Designing a helical minibinder against human C11orf68

The target is the human UPF0696 protein C11orf68. Its site is mostly helical, combining a stretch near the N-terminus with two other helical segments and nearby loops.

Target sequence: EDGFTAEHLAAEAMAADMDPWLVFDARTTPATELDAWLAKYPPSQVTRYGDPGSPNSEPVGWIAVYGQGYSPNSGDVQGLQAAWEALQTSGRPITPGTLRQLAITHHVLSGKWLMHLAPGFKLDHAWAGIARAVVEGQLQVAKVSPRAKEGGRQVICVYTDDFTDRLGVLEADSAIRAAGIKCLLTYKPDVYTYLGIYRANRWHLCPTLYESRFQLGGSARGSRVLDRANNVELT

Starting binder, 105 residues: TEDEVRKLFEKLIKLFERAMKRVEELLKKAEEAAKNGDTETAEKYLEEAKYLALKARLIIYLLKELAEETGNEEFKRMAEEAKRIIEEAEKRLKEVEEKVKEARS

Modelled complex:
């Protein structure tokens, strides 16, 4: 690898952000239309660039579902970026606590649970469960990547409003598990994305804040959640 | 290696240019909607423009990191030019936002 894998992934993500999205917006669309929409646009068949035989004829960057309560708020990203630039030249240590404080100070608090699945029934079934949870109000916003050219894993992102609100993050994990999802989940605050921290080698920062592992039996939650920064089980 | 970094830098520049073109289009649409008294539509276009401008700022951050990591003076100049472009767009974005607010009242 060329040492810029994170930068290539960031560029690809930004291109996807700017291409058209396929959106089911519960704020303007009746919930009774969701199942037909899911059947029309399964993520394993919606192609990134509109390949022949796919349901989309144009490029699709993301497939998304917005819940009734979705209200976008990116926070003070410009102030965050300026403070980050100043911090890097200050000589002060840069730690996970530093990033947390910057996020709080500038109200850049959103984050997301991530799951990676291969194209096919398992992915489409997981996405349908997540989409229903969003429309029913247990989750607020989710998106899934379209199918790439060949065989790559796709990602489902389930957003939360505030990564510092541990209970809210755990509630989202529970809602994901209630949708029948058993794969590994990782949680990443958006502050790392807005600062371009895709490679933490220089500061040894880990953008993954939490991990959730499905737990069969014995647990009321259905999962075990680990705080990666403090190596502490939250559940 | 050096060729791969140059390709990545050029891809980011193209993404930035695409974002800024769309921001300008959205700002024109917001102004037209506000002049026609359709402030709800104007606000929708304005919010999309704000979102894209924030994403364009992320692209500039990556350009600066690549220029710094490589020491490439051409990359540094291109990143500085992109910064000037976004600063002008953000200034215009604020002006359009004020026009939309005045049209609502």
């Amino acid at each position: 690898e060329d040492g810029f894998t994170a930068e290539h992934l960031a560029a690809e993500a930004m291109a996807a952000d700017m291409d058209p999205w396929l959106v089911f917006d519960a704020r303007t669309t009746p919930a009774t239309e969701l199942d037909a929409w899911l059947a029309k646009y399964p993520p394993s068949q919606v192609t990134r660039y509109g390949d022949p035989g796919s349901p989309n004829s144009e490029p699709v960057g993301w497939i998304a579902v917005y819940g009734q309560g979705y209200s976008p708020n990116s926070g003070d990203v410009q102030g965050l970026q300026a403070a980050w630039e100043a911090l890097q030249t200050s000589g002060r240590p840069i730690t996970p606590g530093t990033l947390r404080q910057l996020a709080i100070t500038h109200h850049v608090l959103s984050g997301k649970w991530l799951m990676h699945l291969a194209p096919g029934f398992k992915l489409d079934h997981a996405w349908a469960g997540i989409a229903r949870a969003v429309v029913e109000g247990q989750l607020q916003v989710a998106k899934v990547s379209p199918r790439a050219k060949e065989g790559g894993r796709q990602v489902i992102c389930v957003y939360t409003d505030d990564f510092t609100d541990r209970l809210g993050v755990l509630e989202a994990d529970s809602a994901i598990r209630a949708a029948g999802i058993k794969c590994l989940l990782t949680y990443k605050p958006d502050v790392y994305t807005y600062l371009g921290i895709y490679r933490a080698n220089r500061w040894h920062l880990c953008p993954t804040l939490y991990e959730s592992r499905f737990q069969l039996g014995g647990s009321a939650r259905g999962s075990r959640v680990l705080d990666r920064a403090n190596n502490v089980e939250l559940t | 290696t050096e060729d791969e970094v140059r390709k990545l830098f050029e891809k980011l520049i193209k993404l930035f240019e695409r974002a800024m073109k769309r921001v300008e289009e959205l700002l024109k649409k917001a102004e037209e909607a506000a002049k026609n008294g359709d402030t709800e539509t104007a606000e929708k276009y304005l919010e999309e423009a704000k979102y894209l401008a924030l994403k364009a700022r992320l692209i500039i951050y990556l350009l600066k990191e690549l220029a710094e990591e490589t020491g490439n003076e051409e990359f540094k100049r291109m990143a500085e030019e992109a910064k000037r472009i976004i600063e002008e767009a953000e200034k215009r974005l604020k002006e359009v936002e004020e026009k939309v607010k005045e049209a609502r009242s």

Initially, binder helix 1 lies along target Phe4, Ala11, Ala15 and Met18, while helix 2 covers target Met14, Val77, Trp84 and Tyr194. All structures and effects here come from a model that predicts and scores the interface, not from measurements. Each step makes substitutions in the best binder so far, called the reference, and is compared with it.

Step 1 combines Lys50Leu with Leu62Ile and is predicted to be neutral. Binder position 50 has no stable contact with the target as either lysine or leucine. Further along helix 2, Ile62 keeps the leucine's contacts with target Met14 and Tyr198 and also reaches target Glu7, while binder Tyr61 stops packing against target Trp84. These small gains and losses may cancel. The starting design remains the reference.

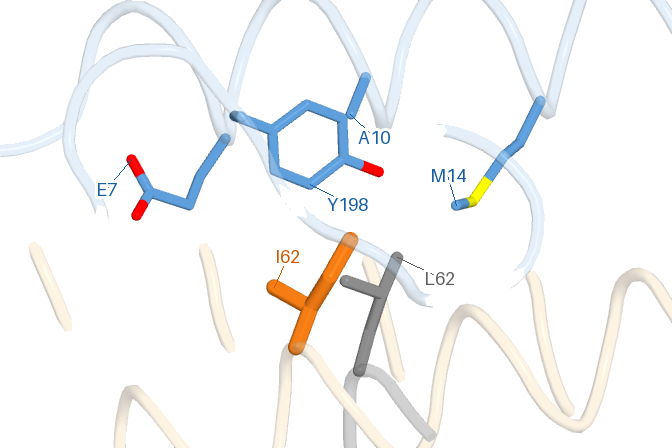
Leu62Ile beside target Glu7, Met14 and Tyr198, with the old side chain gray, the new one orange and target residues blue. Throughout, dashed lines are the polar contacts of just the one model drawn; the text follows the consensus of the predictions, so the two can differ.

Step 2 pairs Leu62Ile with Glu90Arg, and predicted affinity increases slightly. This time Ile62 rests against target Glu7 instead of target Met14 and Tyr198. Binder position 90, on helix 3, only grazes target Gln78 before and after the charge reversal. The contacts offer no clear reason for the gain, and neither substitution can be credited alone. Both are carried forward.

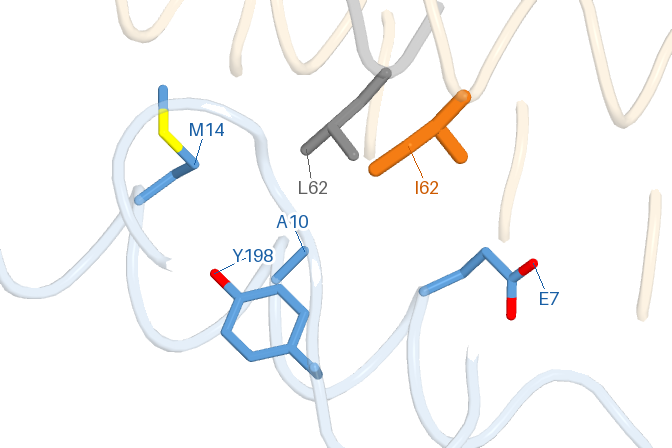
Leu62Ile with target Glu7, Ala10, Met14 and Tyr198.

In step 3, Arg90Met alone leaves predicted binding about the same. The flexible, nonpolar methionine settles against target Gln78, which the arginine hardly reached. Contact with a polar side chain at the edge of the site is probably worth little. The reference keeps Arg90.

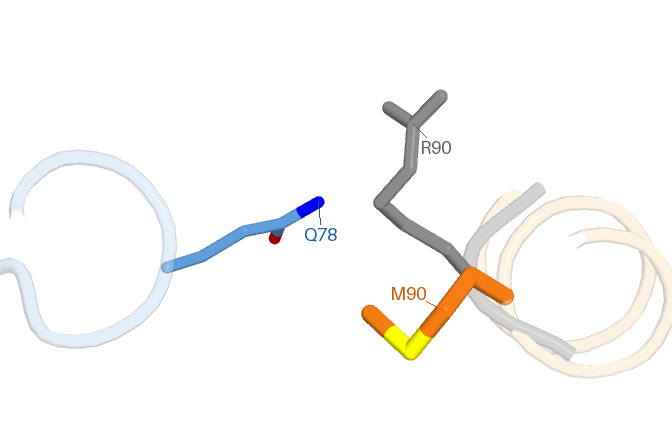
Arg90Met next to target Gln78.

Step 4 introduces Leu15Met, Glu65Leu and Arg90Glu, and the modelled interaction gets weaker. On helix 1, Met15 exchanges the leucine's contact with target Ala11 for one with target Met14. On helix 2, Leu65 lies against target Glu7, replacing an acid that sat loosely beside target Arg202. Binder Glu90 hydrogen bonds to target Gln78, but binder Arg57 loses its salt bridge to target Glu85. This step alone cannot apportion the loss, and nothing is kept.

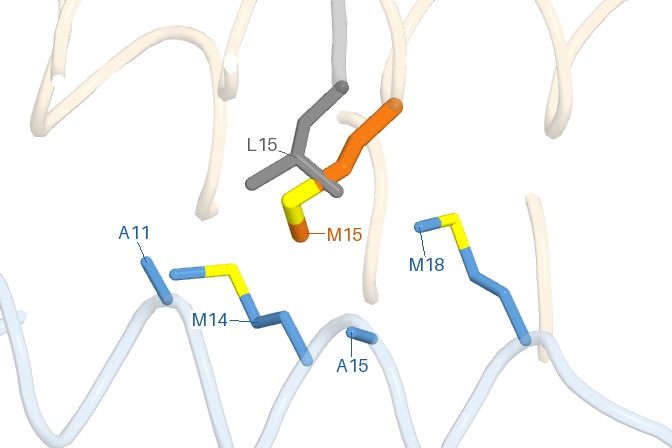
Leu15Met among target Ala11, Met14, Ala15 and Met18.

Step 5 makes just Leu15Met and Arg90Glu, which are predicted to weaken binding slightly. Met15 now touches target Met14 and Ala15 but not target Ala11 or Met18, so branched leucine may fit this shallow patch better than unbranched methionine. The variant differs from the previous one only in retaining Glu65, which suggests that leucine there added to the earlier loss. The reference is unchanged.

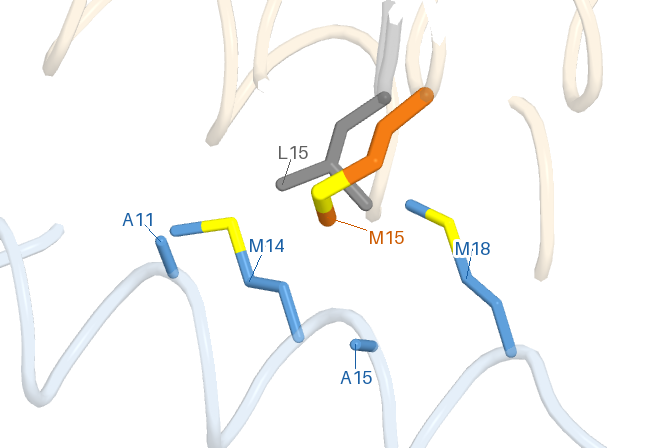
Leu15Met facing target Ala11, Met14, Ala15 and Met18.

With Lys11Tyr and Arg90Glu, step 6 is predicted to be slightly deleterious. The reference's Lys11, on helix 1, only brushes target Ala11 and Glu12, whereas the tyrosine ring packs against that alanine. Binder position 90 stays marginal. Losing a positive charge near an acidic stretch of the target could outweigh the added packing, though the two substitutions are not separated here. Both are dropped.

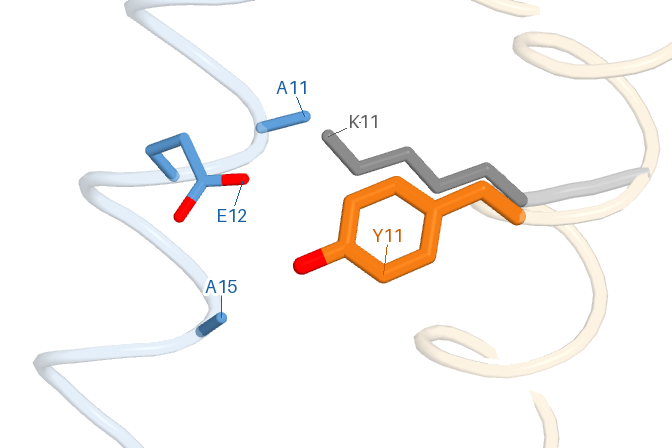
Lys11Tyr near target Ala11, Glu12 and Ala15.

Step 7 tries Tyr51Trp with Arg90Glu, and the variant is predicted to bind slightly better. On helix 2, Tyr51 hydrogen bonds to target Asp17 and packs against both it and target Tyr194. Tryptophan retains only the packing with the aspartate, so its own contacts do not explain the gain. Binder Tyr61 does acquire a contact with target Gln81, which may help. This becomes the reference, with Trp51 and the original Glu90.

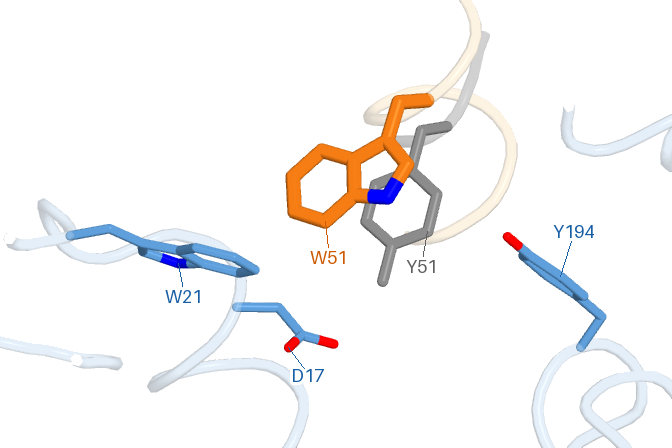
Tyr51Trp with target Asp17, Trp21 and Tyr194.

In step 8, Trp51Tyr and Tyr61Arg slightly decrease predicted affinity. The reference's Tyr61 lies against target Gln81, Trp84, Glu85 and Leu195, hydrogen bonding to that glutamate and to the glutamine's backbone. Arginine replaces all this with a hydrogen bond to the backbone of target Leu195, and binder Arg57 loses its salt bridge to target Glu85. The restored Tyr51 touches target Tyr194 rather than Asp17. Losing the ring at binder position 61 is a plausible cause, and the variant is set aside.

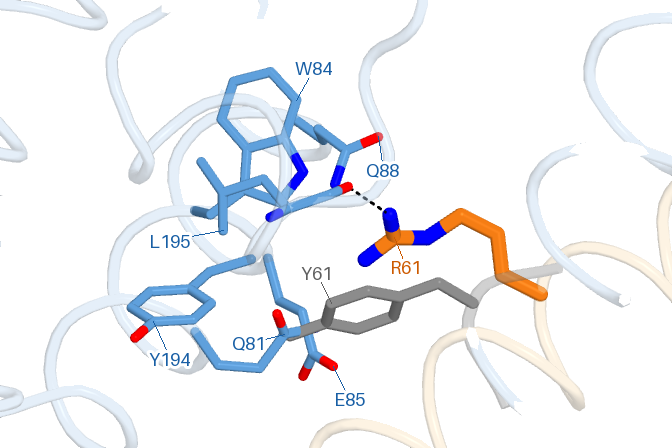
Tyr61Arg among target Gln81, Trp84, Glu85 and Leu195.

Step 9, Trp51Tyr with Tyr61Leu, is predicted to weaken binding. Leu61 still reaches target Gln81 and Leu195, but it misses target Trp84 and Glu85, and its side chain cannot hydrogen bond. The salt bridge from binder Arg57 disappears again, and binder Tyr51 makes only glancing contact. Hydrophobicity alone seems a poor replacement for tyrosine at position 61. The reference stands.

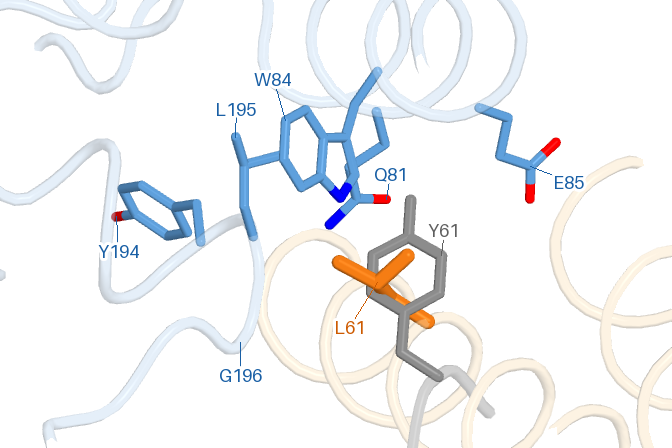
Tyr61Leu beside target Gln81, Trp84, Glu85 and Leu195.

Step 10 couples Trp51Tyr to Leu54Trp, and the modelled interaction gets stronger. Leu54, on helix 2, touches only target Val77. Tryptophan spreads across target Ser74, Val77 and Tyr194, and a backbone hydrogen bond links it to target Gln81. Binder Tyr51 also recovers its hydrogen bond to target Asp17 and its earlier packing. Since Trp51Tyr appeared in the two preceding variants without a net gain, broader coverage from position 54 is the likelier explanation, though it is not isolated. Both substitutions enter the reference.

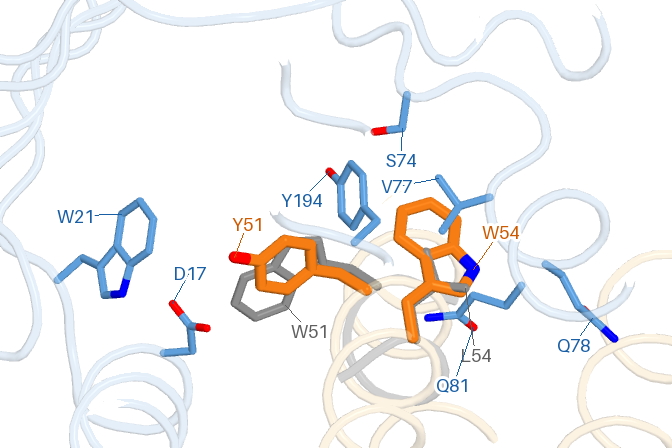
Leu54Trp and Trp51Tyr with target Asp17, Ser74, Val77, Gln81 and Tyr194.

Step 11 makes Trp54Leu and Tyr61Phe, giving a design predicted to bind far worse. Leu54 falls back to target Val77 alone. Phe61 keeps a ring against target Trp84 and Glu85, but without the hydroxyl it cannot hydrogen bond to the glutamate, which also loses its salt bridge with binder Arg57. The large drop may combine poorer packing at one position with lost polar contacts around the other. Neither change is kept.

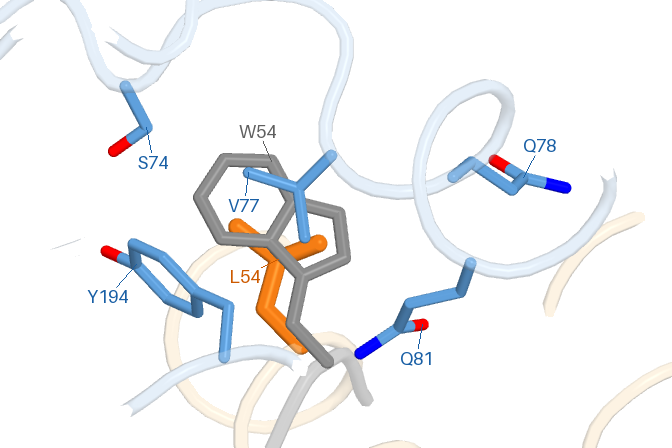
Trp54Leu against target Ser74, Val77, Gln81 and Tyr194.

In step 12, Trp54Leu comes with Tyr61Trp, and predicted affinity decreases sharply. Leu54 touches target Val77, Gln78 and Gln81 but does not reach target Tyr194. Trp61 leaves the tyrosine's partners and merely skims target Gln88, Arg202 and Trp203, suggesting that the larger ring does not fit the same spot. Binder Tyr51 also loses hold of target Asp17. The reference retains Trp54 and Tyr61.

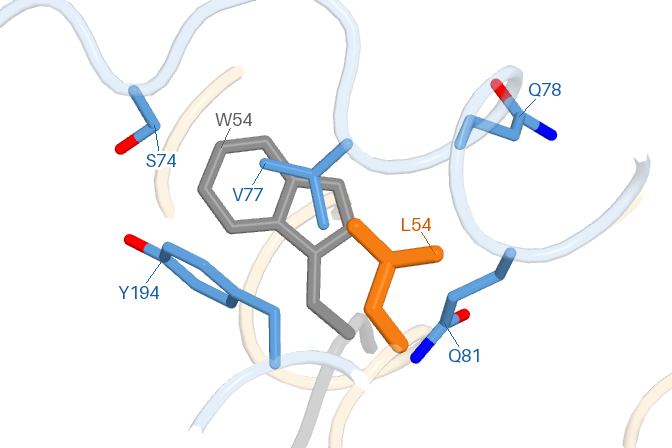
Trp54Leu with target Val77, Gln78, Gln81 and Tyr194.

Step 13 brings together Trp54Ile, Leu58Ile and Ile59Val, all on helix 2, and is predicted to be beneficial. Although much smaller than tryptophan, Ile54 preserves the contacts with target Val77 and Tyr194 and the backbone hydrogen bond with target Gln81, while trading target Ser74 for Gln78. Ile58 stays on target Tyr194 but shifts from target Leu195 and Gly196 to Met14. Val59 remains against that methionine, and binder Leu15 now joins it there.

Elsewhere, binder Lys11 gains a salt bridge to target Glu12, while binder Tyr51 loses its contacts with target Asp17. Great bulk at position 54 is evidently not required. These compact, beta-branched side chains may fit the surface better as a group, but their individual shares are unknown. All three are carried forward.

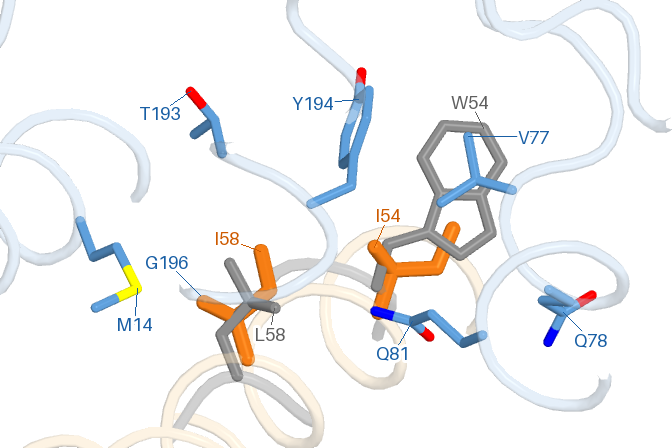
Trp54Ile and Leu58Ile among target Met14, Val77, Gln78, Gln81 and Tyr194.

Step 14, Leu8Ile with Val59Ile, is predicted to be neutral. On helix 1, Ile8 meets target Phe4, Glu7 and His8 just as leucine does, and Ile59 still touches target Met14. Both positions appear to tolerate a similar aliphatic side chain. The reference stays as it is.

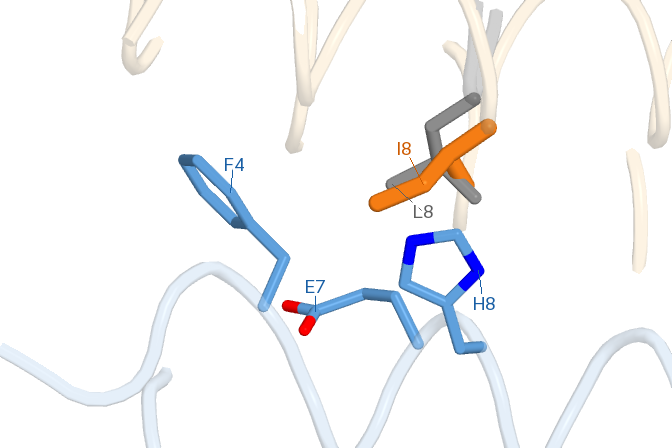
Leu8Ile beside target Phe4, Glu7 and His8.

Lys83Arg is the only substitution in step 15, and the modelled interaction is essentially unchanged. The lysine, on helix 3, sits at the fringe of target Glu85, and the arginine makes no lasting contact. A swap that preserves charge at such a peripheral position would be expected to matter little. It is not adopted.

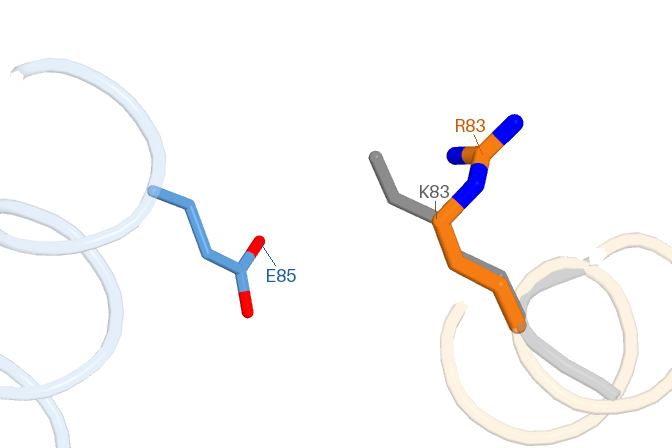
Lys83Arg near target Glu85.

Step 16 tests Ala19Met and Glu69Gln, with no appreciable change in predicted affinity. The longer Met19 extends from helix 1 to target Met14 and Met18, but binder Leu15 loses its own contact with the latter, so packing may simply be redistributed. Binder position 69 scarcely reaches the target in either form. Neither substitution is retained.

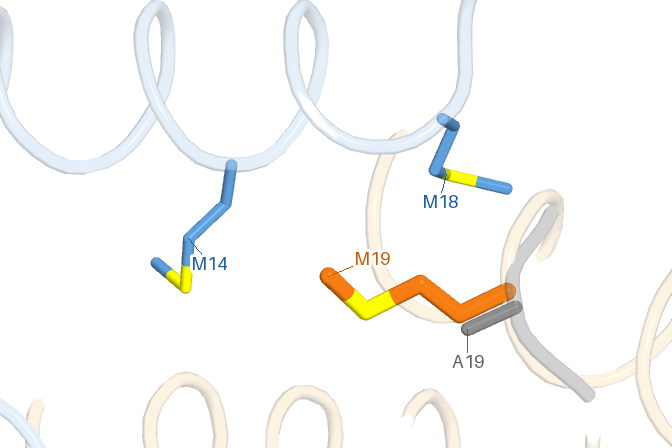
Ala19Met with target Met14 and Met18.

In step 17, Val59Ile and Glu65Gln together are predicted to be neutral. Binder position 59 again stays on target Met14. In the current reference, Glu65 lies against target Arg202 and Trp203 and forms a salt bridge with the arginine. Glutamine instead hydrogen bonds to target Glu7 and the backbone of target Ala200, so one polar arrangement seems to compensate for the other. The reference is unchanged.

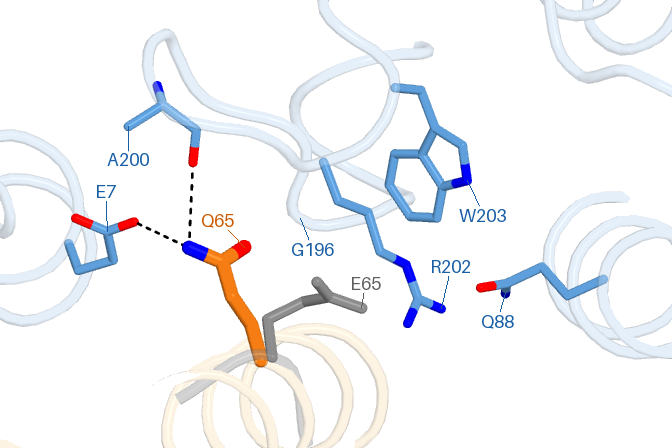
Glu65Gln among target Glu7, Ala200, Arg202 and Trp203.

The best design is the one from step 13. It differs from the start by Leu54Ile, Leu58Ile, Ile59Val and Leu62Ile, and it is predicted to bind far better, with a confidently modelled interface.

Final binder: TEDEVRKLFEKLIKLFERAMKRVEELLKKAEEAAKNGDTETAEKYLEEAKYLAIKARIVIYILKELAEETGNEEFKRMAEEAKRIIEEAEKRLKEVEEKVKEARS

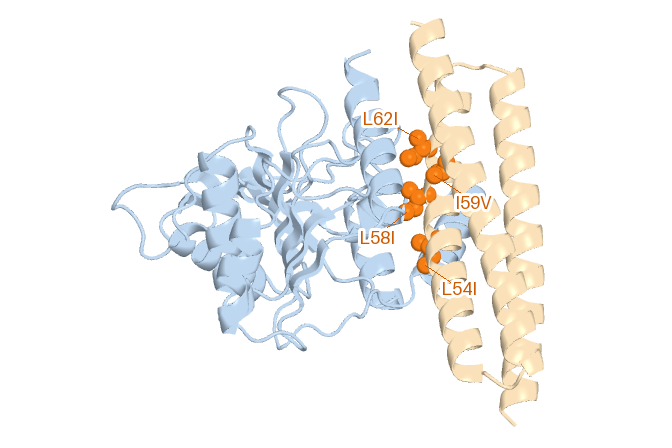
The whole final complex, with the target pale blue, the binder pale orange and side chains that differ from the start as orange spheres.

For this target, the predictions favor a branched aliphatic face on binder helix 2. Ile54 covers target Val77 and Tyr194, Ile58 and Val59 meet target Met14, and Ile62 reaches target Glu7 and Tyr198. Isoleucine appears about as good as valine at position 59. On helix 1, they favor leucine or isoleucine at position 8 against target Phe4, and leucine at position 15 over the target's alanine and methionine patch.

Around that core, the favored design has tyrosine at position 61, with its ring on target Trp84 and a hydrogen bond to target Glu85. Binder Lys11, Arg18, Lys55 and Arg57 pair with target Glu12, Asp19, Asp17 and Glu85, respectively, and binder position 65 suits glutamate or glutamine. The predictions argue against replacing binder Tyr61, returning to leucine at 54 or putting leucine at 65, and more mildly against methionine at 15 or tyrosine at 11, though all of these were tried alongside other substitutions. Changes at positions 83 and 90 on helix 3 offer little predicted gain.